# Nanobody mutations against a SnoaL-like domain-containing protein

Target, a SnoaL-like domain-containing protein from Actinomycetes: MDAVMETVAPHAELVSPIVGRMVVRGKPDLRILLAAVYGGLNHVEWTEEIGDGTRRVILGEARIFGVPLNDAMVLDLTADGQIERIRPHLRPWLALTLLFVRLMPMIARHPGVLRRAMRTG

Starting nanobody (both chains are numbered sequentially): EVQLVESGGGLVEAGGSLRLSCVASGLPSFGAQLAWFRQVPGQEREFVSHIYWISGRTYYADSVKGRFTISRDNAKNAMYLQMNELKPDDTAVYYCAAKLGYNPELVRRGNPDFWGQGTQVTVSS

All structures and effects on binding described here came from prediction, not from experiment.

1. The first design mutated the nanobody's CDR3: glycine 101 to asparagine, tyrosine 102 to isoleucine and asparagine 103 to glutamine. Tyr102 had hydrogen-bonded to target Glu49 and rested against Arg56 and Leu77, Asn103 had bonded to the target's Gly53 backbone, and Gly101 had made little contact. The design was predicted to bind more weakly than the starting nanobody, which remained the reference. No reliable pose emerged. Isoleucine lacks both the ring and the hydroxyl, which may have contributed.

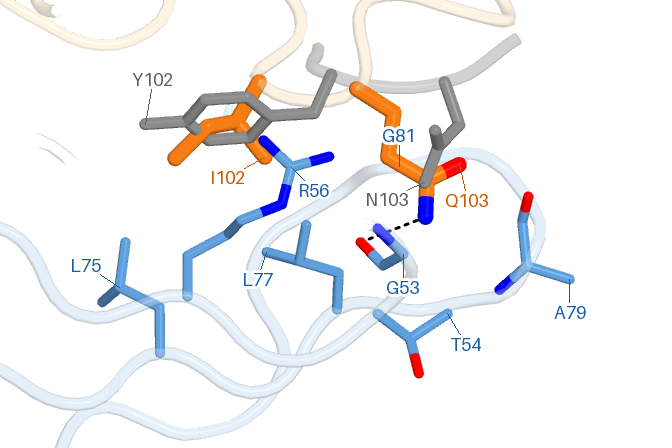
Tyrosine 102 to isoleucine and asparagine 103 to glutamine near target Gly53, Arg56 and Leu77, with old side chains gray, new ones orange and target residues blue. Here and below, any dashes link polar atoms that lie close in one sampled model; a bond that most other predictions lack is treated as absent in the text.

2. Next came serine 29 to isoleucine and phenylalanine 30 to threonine in CDR1, with phenylalanine 114 to tyrosine in CDR3. Of these, only Phe30 had substantial contacts, lying against the target's hydrophobic Trp46, Ile58, Met73, Leu75 and Ile83. Predicted binding was weaker, and the nanobody could not be placed with confidence. Small, polar threonine would probably cover that patch poorly.

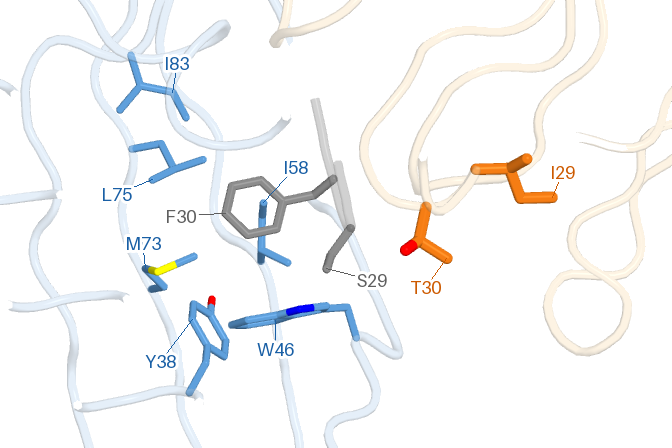
Phenylalanine 30 to threonine and serine 29 to isoleucine, overlaid on the reference pose near target Trp46, Ile58 and Met73.

3. This design combined phenylalanine 30 to leucine, glycine 101 to leucine and asparagine 103 to threonine. Phe30 had occupied the hydrophobic patch, Gly101 had grazed target Thr7 and Gly81, and Asn103 had bonded to target Gly53. It was predicted to bind more weakly, with an uncertain pose. Leucine is hydrophobic but may not substitute for a flat ring, although either other mutation could have been responsible.

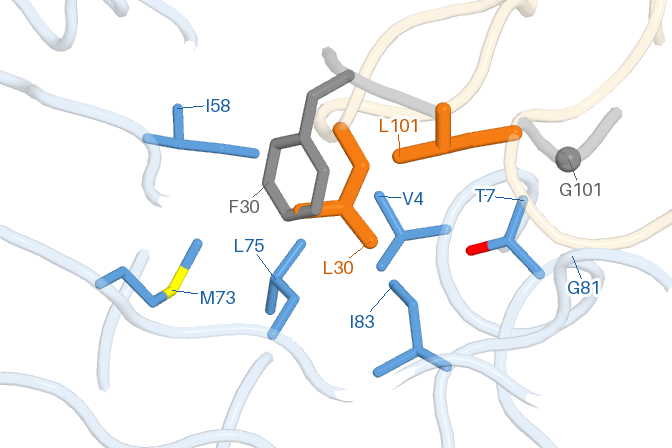
Phenylalanine 30 to leucine and glycine 101 to leucine, overlaid on the reference pose near target Thr7, Met73 and Ile83.

4. Tryptophan 53 to leucine in CDR2 accompanied lysine 99 to glycine and leucine 100 to glycine in CDR3. Only Leu100 had a steady contact, with Glu6 in a target helix. The prediction was for weaker binding, without a dependable pose. The glycines removed the side chain that met Glu6 and may have made the loop too flexible.

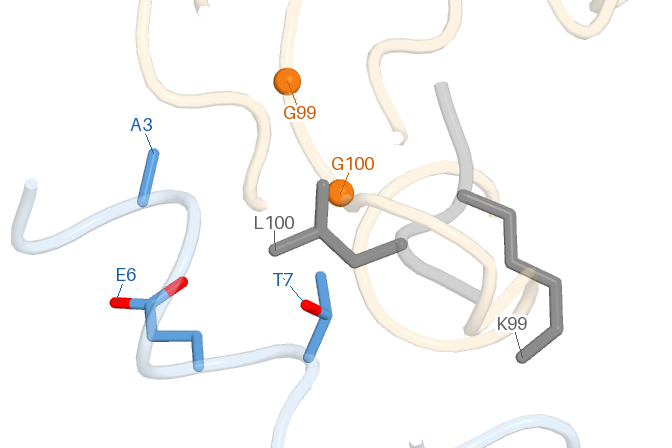
Leucine 100 to glycine and lysine 99 to glycine beside target Ala3, Glu6 and Thr7.

5. The mutations here were tyrosine 52 to arginine in CDR2, tyrosine 102 to phenylalanine and asparagine 103 to proline. Tyr52 had no lasting contact, while Tyr102 and Asn103 had hydrogen-bonded to target Glu49 and Gly53, respectively. This design was predicted to bind more tightly and became the reference. Arg52 formed salt bridges with target Glu49 and Asp52 and bonded to the Gly51 backbone, despite the nearby positive Arg56. Phe102 nestled against target Glu49, Leu75, Leu77 and Ile83, with its backbone bonding to Arg56 and Gly81, and Pro103 lay against Gly81. The nanobody's Arg57 also paired with target Asp52. Charge pairing and fuller hydrophobic contact plausibly outweighed the lost hydrogen bonds, though no mutation could be credited alone.

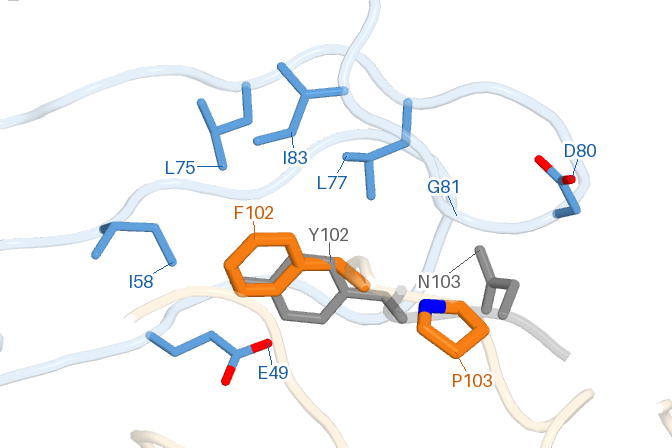
Tyrosine 102 to phenylalanine and asparagine 103 to proline among target Glu49, Leu75, Leu77, Gly81 and Ile83.

6. In CDR1, leucine 27 to arginine was paired with proline 28 to valine. Leu27 had no consistent contact, whereas Pro28 had leaned on Ala3 and Val4 in the target helix. The pair was predicted to bind much more weakly, and no trustworthy pose was found. Losing proline's rigidity or adding a charge may have reshaped the loop carrying Phe30.

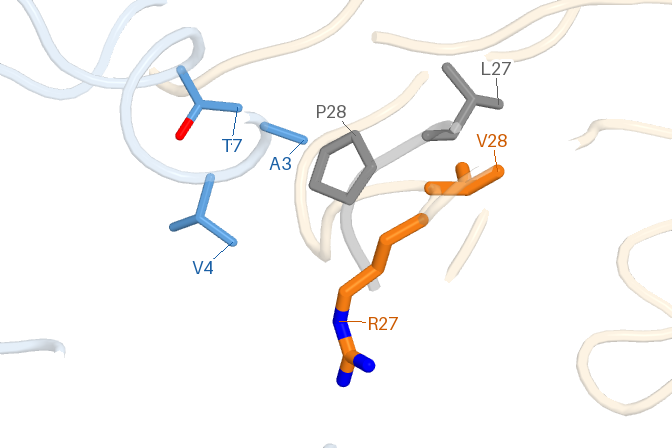
Leucine 27 to arginine and proline 28 to valine, overlaid on the reference pose near target Ala3, Val4 and Thr7.

7. This design carried arginine 57 to isoleucine, glycine 101 to tyrosine and phenylalanine 102 to leucine. Arg57 had paired with target Asp52, Gly101 had brushed the Gly81 loop, and Phe102 had covered target Leu75, Leu77 and Ile83. Far weaker binding was predicted, with the pose unresolved. The lost charge, the lost ring at 102 and the bulk at 101 were all possible causes.

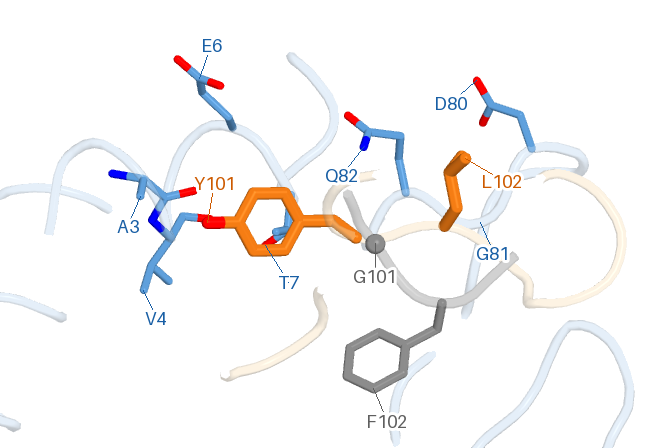
Phenylalanine 102 to leucine and glycine 101 to tyrosine, overlaid on the reference pose near target Thr7, Gly81 and Gln82.

8. Arginine 57 to lysine came with proline 104 to aspartate and aspartate 113 to asparagine. Arg57 had bridged to target Asp52, Pro104 had only skimmed target Asp52, Arg56, Ala79 and Gly81, and Asp113 had no steady contact. Predicted to bind more tightly, this design became the reference. Lys57 kept the salt bridge, and Asn113 still made no steady contact. Asp104 paired with target Arg56 and bonded to the Gly53 backbone. These additions probably outweighed its closeness to the negative target Asp52.

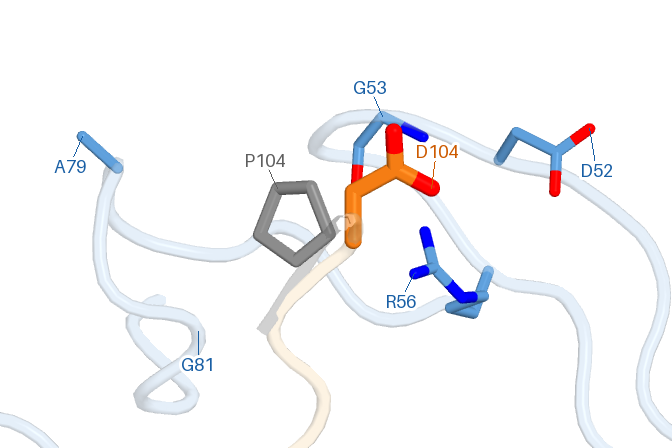
Proline 104 to aspartate beside target Asp52, Gly53 and Arg56.

9. The next mutations were serine 29 to isoleucine, leucine 100 to arginine and phenylalanine 102 to methionine. Ser29 had grazed target Trp46, Leu100 had met Glu6, and Phe102 had sat against target Ile58, Leu75, Leu77 and Ile83. The result was predicted to bind much more weakly and had no credible pose. Flexible methionine may have filled the ring's space poorly, and any attraction between Arg100 and target Glu6 was evidently insufficient.

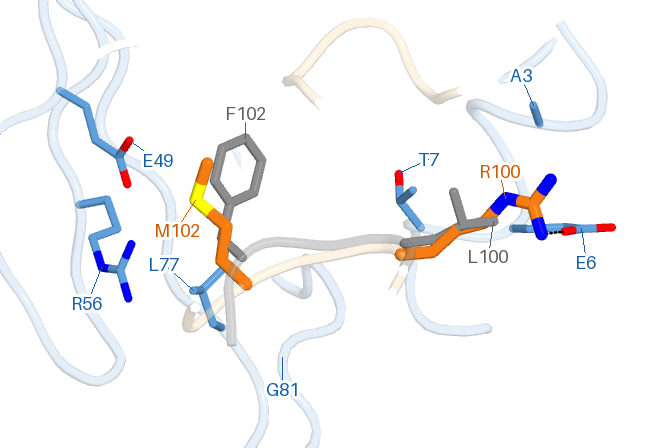
Phenylalanine 102 to methionine and leucine 100 to arginine near target Glu6, Arg56 and Leu77.

10. Glycine 31 to phenylalanine in CDR1 was joined by serine 55 to aspartate in CDR2. The old residues had only faint contact with target Thr7 and Glu49, respectively. Predicted binding weakened sharply, leaving the placement uncertain. Position 31 may have lacked room for a side chain, and Asp55 may have been repelled by target Glu49.

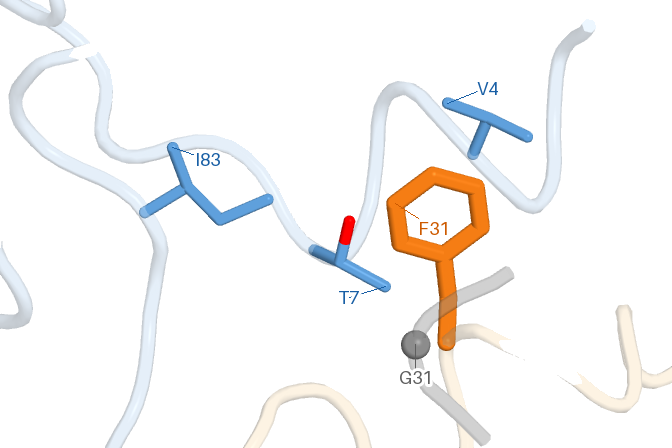
Glycine 31 to phenylalanine near target Val4, Thr7 and Ile83.

11. This design introduced glycine 31 to alanine, phenylalanine 102 to glutamate and proline 103 to isoleucine. Gly31 had skimmed target Thr7, Phe102 had lain on the hydrophobic strands, and Pro103 had touched target Gly81. It was predicted to bind far more weakly, and no convincing pose appeared. A carboxylate would probably be costly among hydrophobic side chains and near target Glu49.

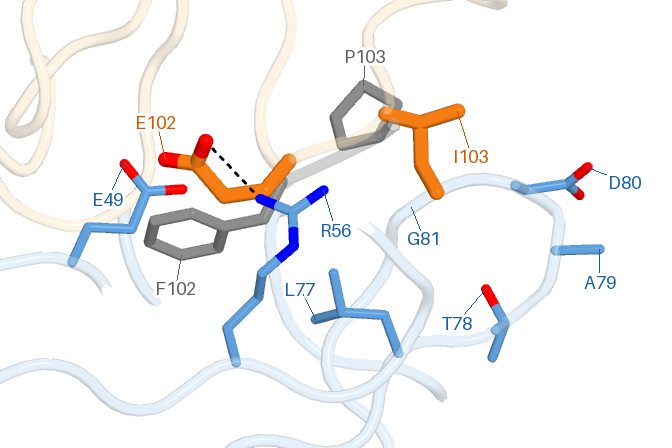
Phenylalanine 102 to glutamate and proline 103 to isoleucine near target Glu49, Leu77 and Gly81.

12. Phenylalanine 30 to tyrosine, glycine 31 to leucine and arginine 52 to lysine came together. Phe30 had contacted target Trp46, Ile58, Met73 and Leu75, Gly31 had grazed Thr7, and Arg52 had engaged target Glu49, Gly51 and Asp52. Binding was predicted to be much weaker. The pose shifted: Tyr30 kept only target Trp46, Leu31 met Val4, and Lys52 lost the salt bridges and hydrogen bond while staying near target Arg56. Added bulk in CDR1 may have displaced the nanobody, so lysine itself was not necessarily to blame.

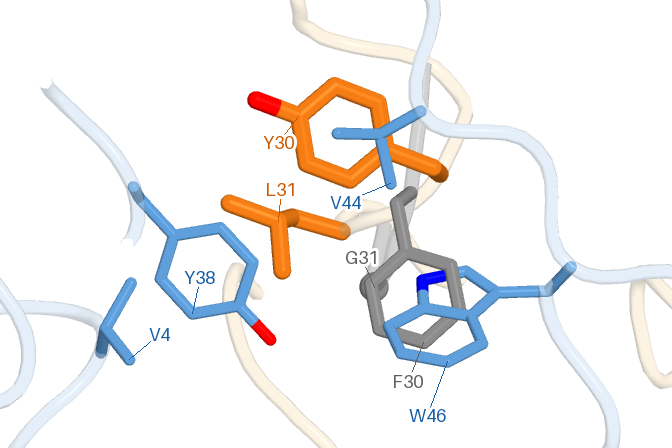
Phenylalanine 30 to tyrosine and glycine 31 to leucine near target Val4 and Trp46, with the reference overlaid on the new pose.

13. Neighboring CDR3 residues were mutated: leucine 100 to isoleucine, glycine 101 to leucine and phenylalanine 102 to leucine. Leu100 had touched target Glu6, Gly101 very little, and Phe102 the hydrophobic strands. A large drop in binding strength was predicted. Ile100 moved to target Thr7, Leu101 took over target Leu75, Leu77 and Ile83, and Leu102 kept only its backbone bond to Arg56. The nanobody's Asp104 lost its bonds to target Gly53 and Arg56. The loop had apparently rearranged, giving up polar contacts as a leucine took the ring's place.

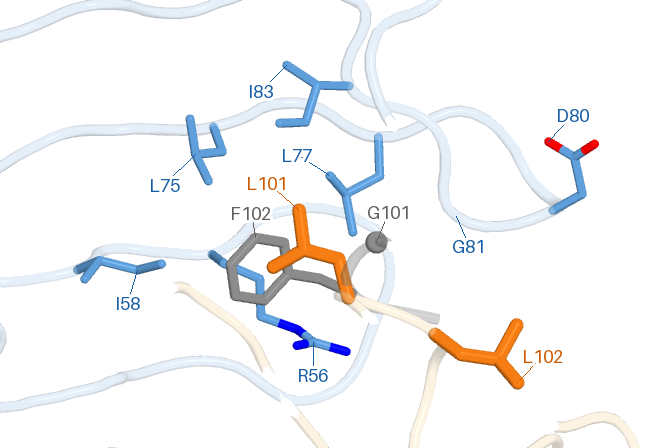
Phenylalanine 102 to leucine and glycine 101 to leucine near target Leu75, Leu77 and Ile83.

14. Arginine 52 to tyrosine, phenylalanine 102 to tyrosine and proline 103 to asparagine restored the starting residues at these positions. Arg52 had paired with target Glu49 and Asp52, Phe102 had covered the hydrophobic strands, and Pro103 had met target Gly81. The design was predicted to bind much more weakly and lacked a reliable pose. This supported the value of design 5's mutations as a group, without separating them.

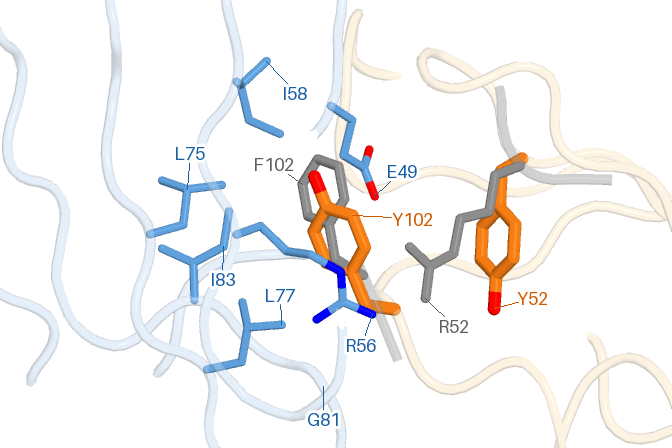
Phenylalanine 102 to tyrosine and arginine 52 to tyrosine near target Glu49, Arg56 and Leu75.

15. In CDR3, lysine 99 to serine was combined with arginine 108 to isoleucine. Lys99 had brushed target Asp80, and Arg108 had no steady contact. Tighter binding was predicted, making this the reference. Neither new residue held a steady contact, but the nanobody's Pro28 regained target Thr7, and Arg52 and Phe102 settled against target Glu49. The contacts did not explain how the mutations produced this.

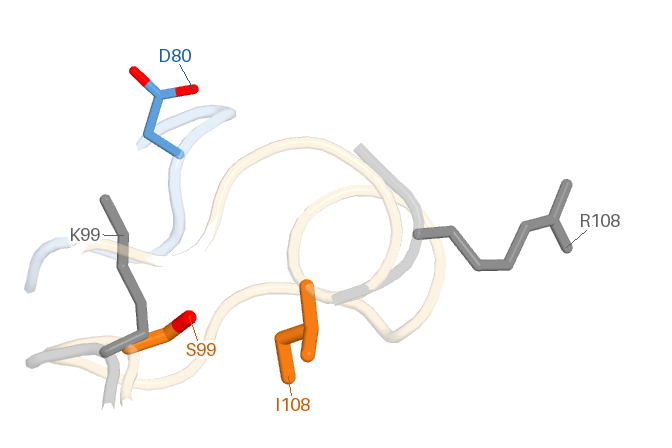
Lysine 99 to serine and arginine 108 to isoleucine, with target Asp80.

Design 15, carrying the mutations of designs 5, 8 and 15, was the best overall. It had a confident modelled interface and was predicted to bind much more tightly than the starting nanobody.

Final sequence: EVQLVESGGGLVEAGGSLRLSCVASGLPSFGAQLAWFRQVPGQEREFVSHIRWISGKTYYADSVKGRFTISRDNAKNAMYLQMNELKPDDTAVYYCAASLGFPDELVIRGNPNFWGQGTQVTVSS

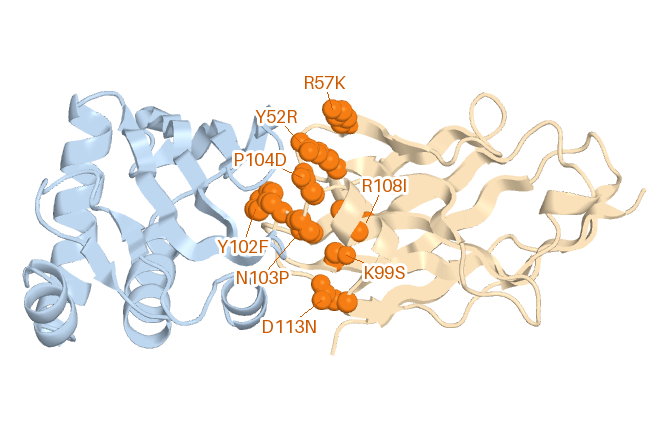
The final complex, with the target pale blue, the nanobody pale orange and side chains that differ from the start as orange spheres.

The predictions favored phenylalanines at nanobody positions 30 and 102 on the target's hydrophobic strands. Phe30 covered Trp46, Ile58, Met73, Leu75 and Ile83, while Phe102 covered Ile58, Leu75, Leu77 and Ile83 and made backbone bonds to Arg56 and Gly81. Nonpolar nanobody residues surrounded them: Pro28 and Leu100 on the target helix, Ile54 on the strands around Trp46 and Glu49, and Pro103 on Gly81.

At the polar edge, the predictions favored arginine at nanobody position 52, facing target Glu49 and Asp52, and aspartate at 104, bonding to the target's Gly53 backbone. The salt bridges of Asp104 and Lys57 were not among the final design's main contacts and were therefore less certain.

Mutations always came in groups, so the cautions are inferences. The predictions argued against replacing either phenylalanine with a smaller or more polar residue, adding side chains at Gly31 or Gly101, and giving up Pro28 or Arg52.